Charged and polar side chains are awkward things to bind: they give up water when buried, and a binder must repay that cost with well-placed partners. The site here mixes such groups with small nonpolar patches, on a strand edge and its neighbouring loops and helices. It belongs to the EIIB subunit of a glucose PTS transporter from Lactobacillales.

Target sequence: TEYTDREVQYKKTGGYDAPGILAALGGQENIQAIDNCITRLRLVLADANKVDDDKLKQLGALGVVHLDAQNVQVIIGTKVTTVRNQLEMILG

Starting antibody Fv: VH: QVQLQQSRAELARPGASVKMSCKASGYTSTHREMQWVKQRPGQALEWIGYIILRNGVTKNNQKFKDKATLTADKSSSTAYMQLSSLTSDDSAVYYCARSHGDDEYWGQGTTLTVSS VL: DIVLTQSPAILSVTPGDSVSLSCRASQSISDDLHWYQQRSHESPRLLITYASTLLSGIPSRFSGNGSGTDFTLNINSVETEDFGMYFCQQDSGFPLTFGGGTKLEIK

This is the structural model for those sequences.
Amino acid sequence: TEYTDREVQYKKTGGYDAPGILAALGGQENIQAIDNCITRLRLVLADANKVDDDKLKQLGALGVVHLDAQNVQVIIGTKVTTVRNQLEMILG
Amino acid sequence: QVQLQQSRAELARPGASVKMSCKASGYTSTHREMQWVKQRPGQALEWIGYIILRNGVTKNNQKFKDKATLTADKSSSTAYMQLSSLTSDDSAVYYCARSHGDDEYWGQGTTLTVSS
Amino acid sequence: DIVLTQSPAILSVTPGDSVSLSCRASQSISDDLHWYQQRSHESPRLLITYASTLLSGIPSRFSGNGSGTDFTLNINSVETEDFGMYFCQQDSGFPLTFGGGTKLEIK
């Protein structure tokens, strides 16, 4: 009787709308690696051009930094670990 | 509780190759990049590159592209680095490192000595 | 490559002194600057991330400030366990680079 993270309670901004954030990152297949520091998600993507920066900001991100064509950071704030954990649950 | 255990010290001759390992335990996610770093005595740390254990994707410092080859075995959560065509400039301590949440974890280092 | 220049190379102090260590970047790196401590025969240990954010478990006598090109690590009232090497590191651009280090040693 367990259920997926997508069926769990959605919340606005960074830590709680994990399916929305994943879509804005270009979807599940675009994610090569996910990690975080204290306030930022640190991502390796297949294609950073698939990232919708504006949508991430609408979902509560404080900023989006493109380091190169694969490496992107999303500034979330103090809820970043919650967001990373929810994304990891979706990615399995 | 993440631990990175690196392989033992190596002694090698110029021109040889060595392969060292970094095994992750205590947390088994393979979605993270494993970094490799070189430190010669009394010198700055140099970033070699990273590898993502899940799929073998790498990014290399151009300085090391012909020197270091990064591979991984995701079933054992182990990253490998092979150094080829060894010279005395390759004598150094080599570290693996990765982050988890607010923390960063480093292996204990593998010392390579290249002498003729 | 982004060059990080640390000064001084060696800083000799007595326990209880307060010190500041400098790291300067060859181009703006915003706040993407991190400080590491490395004691003799140990692996590096991250102290401060993104210029000023202290990692959990790091004593409050450590602090950092700066942005752009000029960054400072402060150690208030140096303790005997603080002696060792200190490195800055940037991840604003690839390749990731480290400064040459400041050795903090007992006077």

Residues are numbered sequentially along each chain, not by an antibody scheme. All structures and binding outcomes here come from computation, not measurement. Each design is compared with the parent, the best design so far. The starting Fv has no reliable pose on the target, so its contacts cannot be assigned.

The first design, VH G101T, puts a small branched side chain on a CDR-H3 glycine. With this change, binding is likely to be comparable. The pose remains uncertain, and the parent stays.

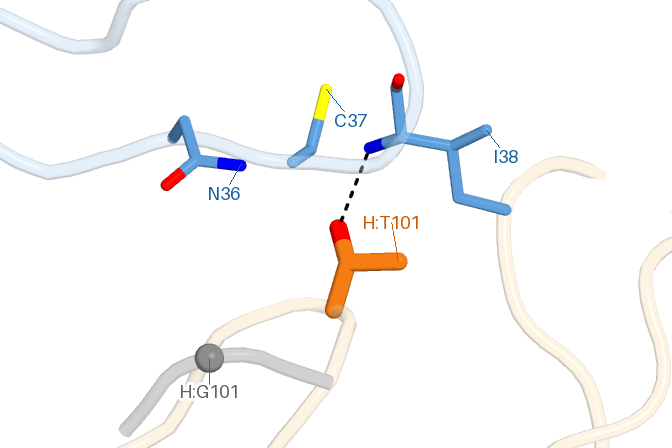
VH G101T near target N36, C37 and I38, with the old binder laid onto the new pose; the old side chain is gray, the new one orange and target residues blue. These views use one predicted model apiece and draw its polar contacts as dashes; the discussion ignores those that don't recur across predictions.

VL F94S trades an aromatic ring in CDR-L3 for a small hydroxyl side chain. Relative to the parent, it makes a poorer predicted binder and is dropped. Lost nonpolar surface may be responsible, though neither pose is dependable.

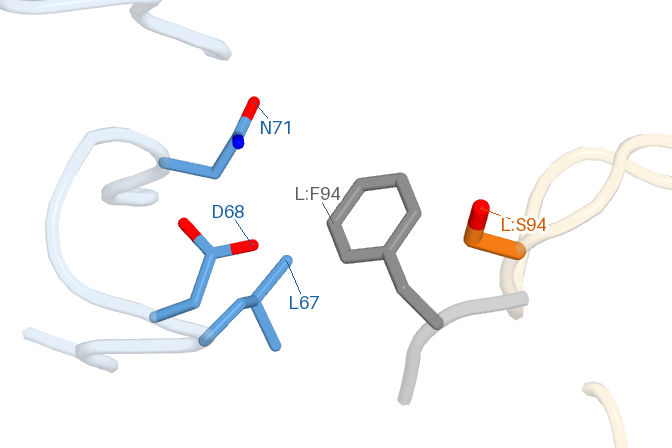
VL F94S near target L67, D68 and N71.

VH G101H places an imidazole on the CDR-H3 glycine. The binding outlook is likely neutral. Like threonine, histidine fails to settle the pose and is not kept.

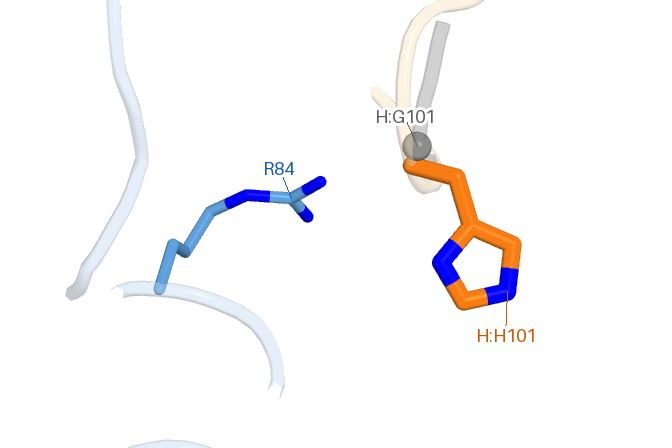
VH G101H near target R84, with the old binder laid onto the new pose.

VL Y50F removes the hydroxyl from a CDR-L2 tyrosine. After this change, predicted affinity is lower, so tyrosine stays. No trustworthy contacts explain the loss.

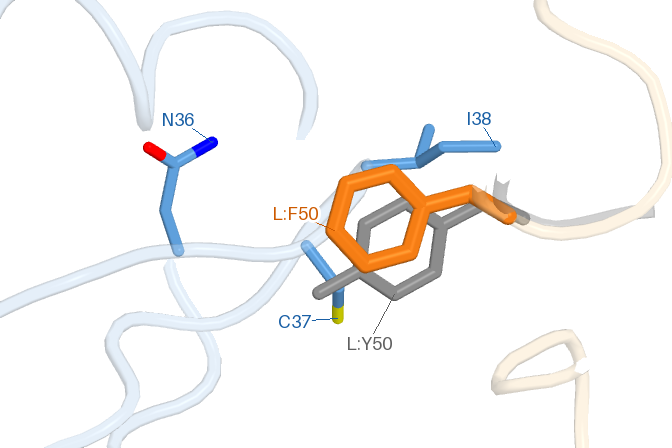
VL Y50F near target N36, C37 and I38, with the old binder laid onto the new pose.

VH K59A shortens a CDR-H2 lysine to a methyl group. The computed outcome for target engagement is a loss, and lysine is retained. Its charge or reach may matter, but the pose is unresolved.

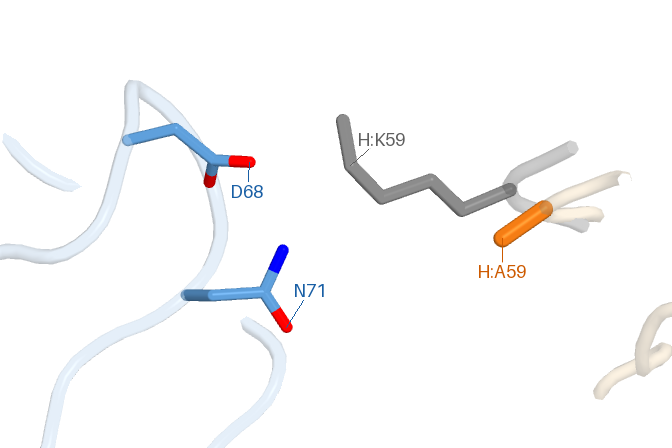
VH K59A near target D68 and N71.

VH Y50I replaces a CDR-H2 tyrosine with a branched hydrocarbon. If this change is made, binding is likely to be poorer, so it is discarded. Ring and hydroxyl go together, and the uncertain pose cannot tell us which is missed.

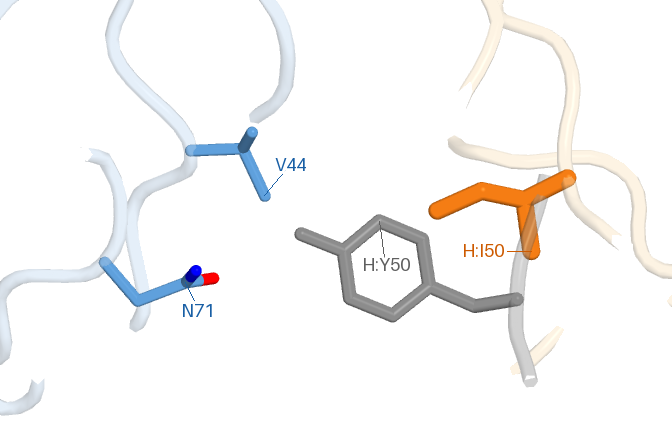
VH Y50I near target V44 and N71.

VH R32K keeps a positive charge in CDR-H1 but exchanges guanidinium for an amine. The result is predicted to bind about as well as the parent, still without a clear pose. Arginine remains.

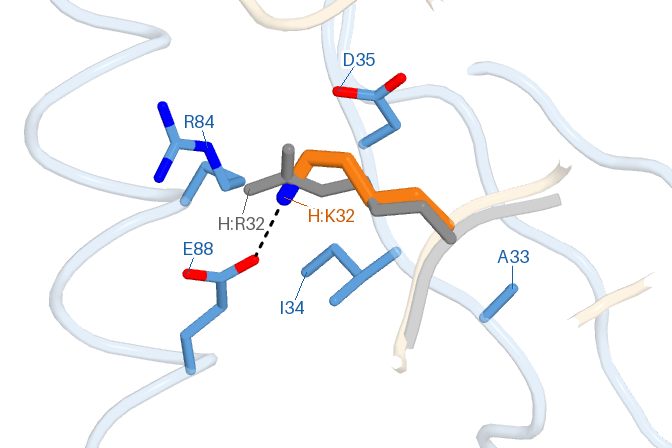
VH R32K near target A33, I34, D35, R84 and E88.

VL Y50L makes the CDR-L2 tyrosine aliphatic. The binding outlook is likely negative, and the change is set aside. There is again no dependable interface to interpret.

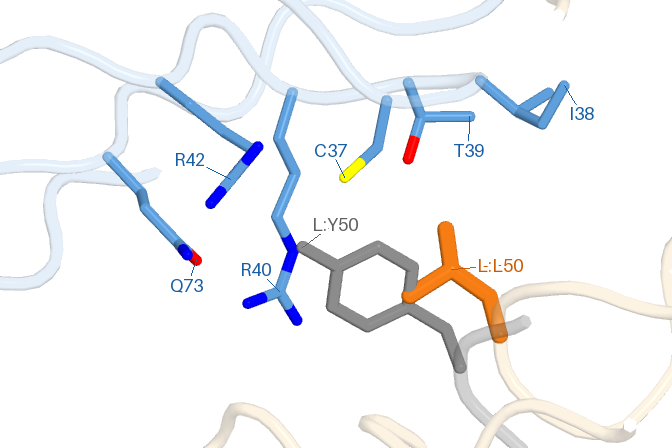
VL Y50L near target C37, I38, T39, R40 and R42.

VL Y50Q offers a polar amide at the same position. Predicted affinity is about the same, and the parent stands. Since glutamine is tolerated where phenylalanine and leucine are not, this parent may prefer a polar group here, though no settled pose supports that.

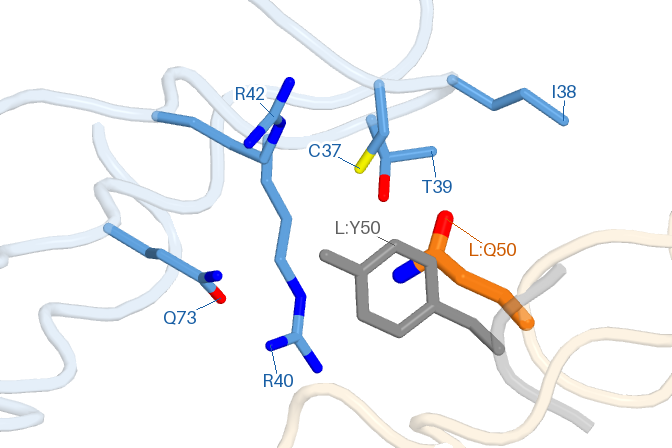
VL Y50Q near target C37, I38, T39, R40 and R42.

VH R54I swaps a long, charged CDR-H2 side chain for a compact nonpolar one. The modelled outcome is a loss of engagement, so arginine is kept. The unsettled pose offers no explanation.

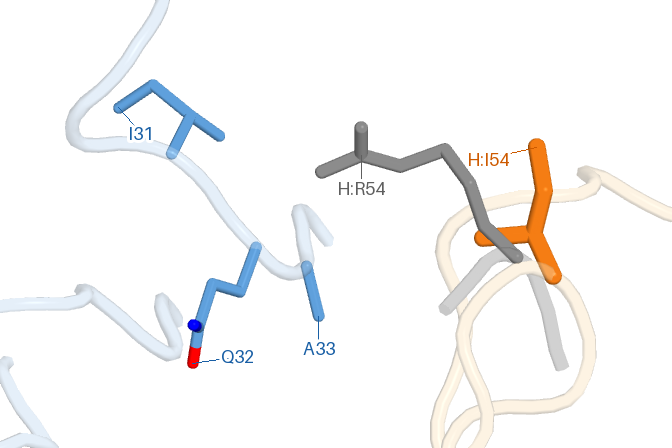
VH R54I near target I31, Q32 and A33.

VH H31L replaces a polar CDR-H1 ring, whose contacts are unknown, with leucine. With this change, binding is likely to be better, and the design becomes the parent. A credible pose now appears: VH L31 rests against target I34 and L91, and its backbone hydrogen-bonds to the backbone of I34. Leucine plausibly suits this nonpolar patch between strand and helix better than histidine, helping to hold the loop against the strand edge.

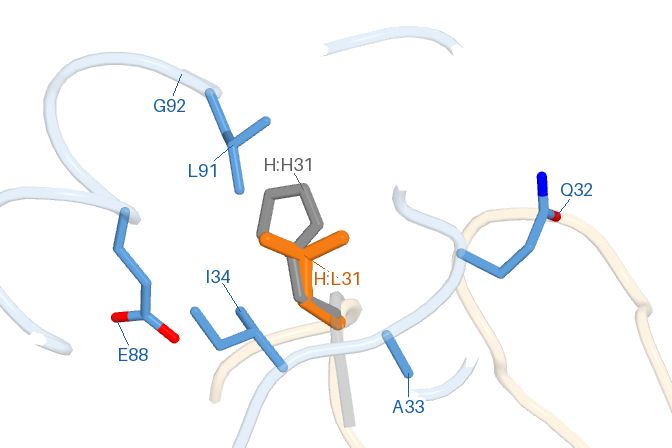
VH H31L near target Q32, A33, I34, E88 and L91.

VH G101N alters the CDR-H3 glycine, which in the new parent only grazes target N36 and R84. Relative to that parent, it makes an equivalent predicted binder and is not kept. The asparagine hydrogen-bonds to target R84, while VH V57 loses its packing on target Q32. These effects may cancel, and an exposed hydrogen bond often adds little over one with water.

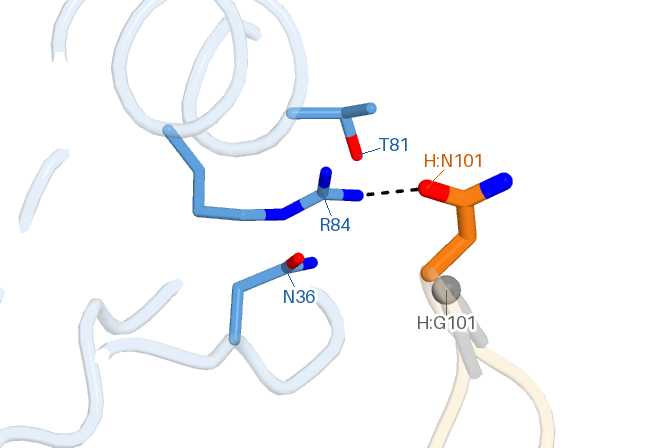
VH G101N near target N36, T81 and R84.

VH R32Y replaces a heavily engaged residue. The arginine forms salt bridges with target D35 and E88, lies against D35 and hydrogen-bonds to the I34 backbone, but it also sits near the positive charge of target R84. The binding outlook is likely positive, and tyrosine is carried forward.

The tyrosine itself only brushes target A33 and D35. Around it, VH Y27 gains a hydrogen bond to target E88, and VH L31 extends its packing to target Q32 and A33. VH E33 no longer crowds the like-charged target D35, although VH S99 loses its hydrogen bond to D35 and VH V57 leaves target Q32. Relief of repulsion and better seating of CDR-H1 may outweigh the lost salt bridges. That would fit lysine, which keeps the charge, bringing no predicted gain earlier.

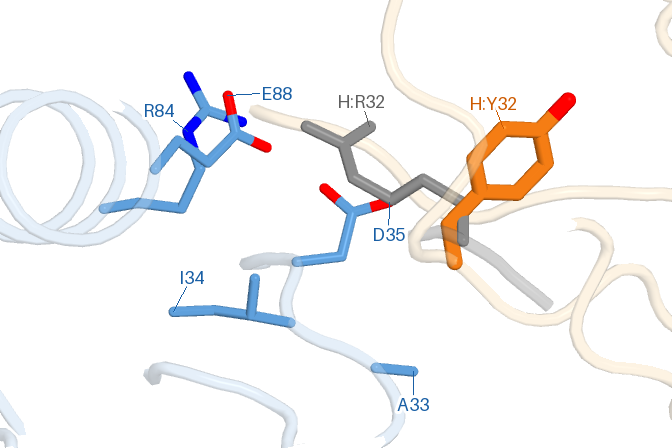
VH R32Y near target A33, I34, D35, R84 and E88.

VL Y50F returns, now on a parent carrying VH H31L/R32Y, where the tyrosine lies against target C37 and R40. After the change, predicted affinity is higher, and this design becomes the parent. Phenylalanine keeps the same packing partners. Elsewhere, VH N55 gains a hydrogen bond to the target Q32 backbone, VL L55 loses contact with target I38, and VH E33 moves close to target D35 again. The hydroxyl may be dispensable in this pose, but the local contacts do not explain the gain. The same change was predicted to hurt the starting Fv, so its value depends on the background.

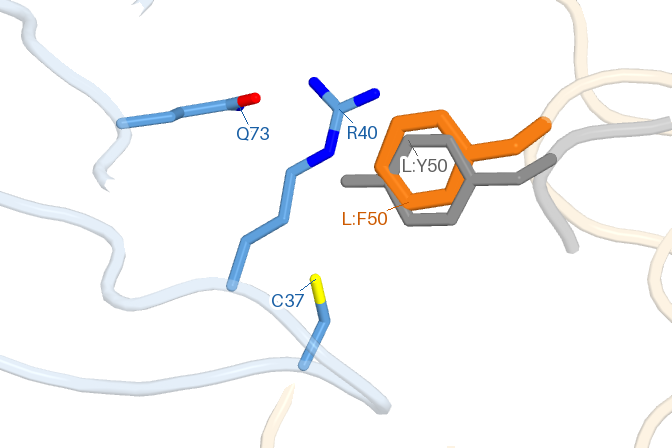
VL Y50F near target C37, R40 and Q73.

VH I52V trims one carbon from a CDR-H2 residue that packs against target Q32, A33 and V44. The computed outcome for engagement is an improvement, and valine is kept. It retains only A33, but VH V57 regains target Q32, and both VH D102 and VL F50 now meet target I38. VH L31 gives up target L91. The smaller side chain probably lets the Fv settle differently, with benefits reaching other loops.

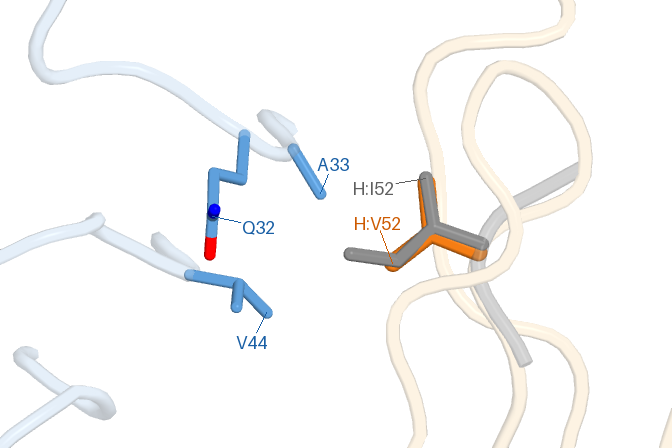
VH I52V near target Q32, A33 and V44.

The best design overall combines VH H31L/R32Y/I52V with VL Y50F. It is predicted to bind far better than the start, with a confidently modelled interface.

Final sequence: VH: QVQLQQSRAELARPGASVKMSCKASGYTSTLYEMQWVKQRPGQALEWIGYIVLRNGVTKNNQKFKDKATLTADKSSSTAYMQLSSLTSDDSAVYYCARSHGDDEYWGQGTTLTVSS VL: DIVLTQSPAILSVTPGDSVSLSCRASQSISDDLHWYQQRSHESPRLLITFASTLLSGIPSRFSGNGSGTDFTLNINSVETEDFGMYFCQQDSGFPLTFGGGTKLEIK

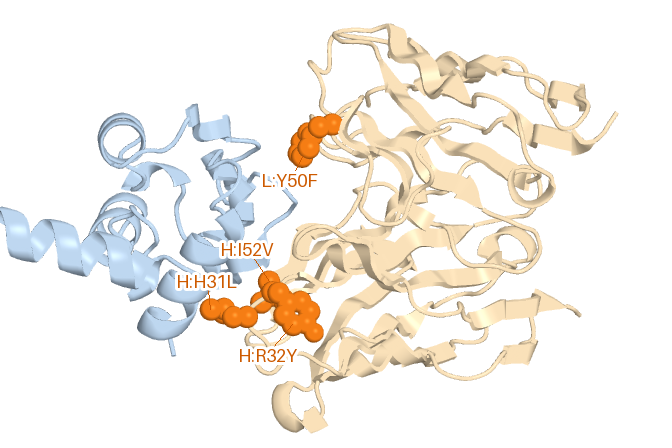
The final complex, with the target pale blue, the binder pale orange and side chains that differ from the start as orange spheres.

The predictions favor nonpolar cover for the target's Q32 to I34 strand: leucine at VH 31, backed by a backbone hydrogen bond, and compact valines at VH 52 and 57. Beside target D35 they favor neutral tyrosine at VH 32, with VH Y27 hydrogen-bonding to target R84 and E88. Aromatic rings cover other patches: VL F50 on target C37, I38 and R40, VL F94 on target L67, D68 and N71, and VH Y50 on target V44 and N71.

The modelled interface also pairs charges: VH R98 with target D35, VH E33 with target R42, VH K59 with target D68, and VL D31 and D32 with target R40. VH G101 bonds through its backbone to target N36 and I38, and none of the side chains tried there improves predicted binding.

The predictions argue against a positive charge at VH 32, near target R84, and against extra bulk at VH 52. They also discourage giving up VH Y50, R54, K59 or VL F94, although those changes were tested only before a reliable pose emerged.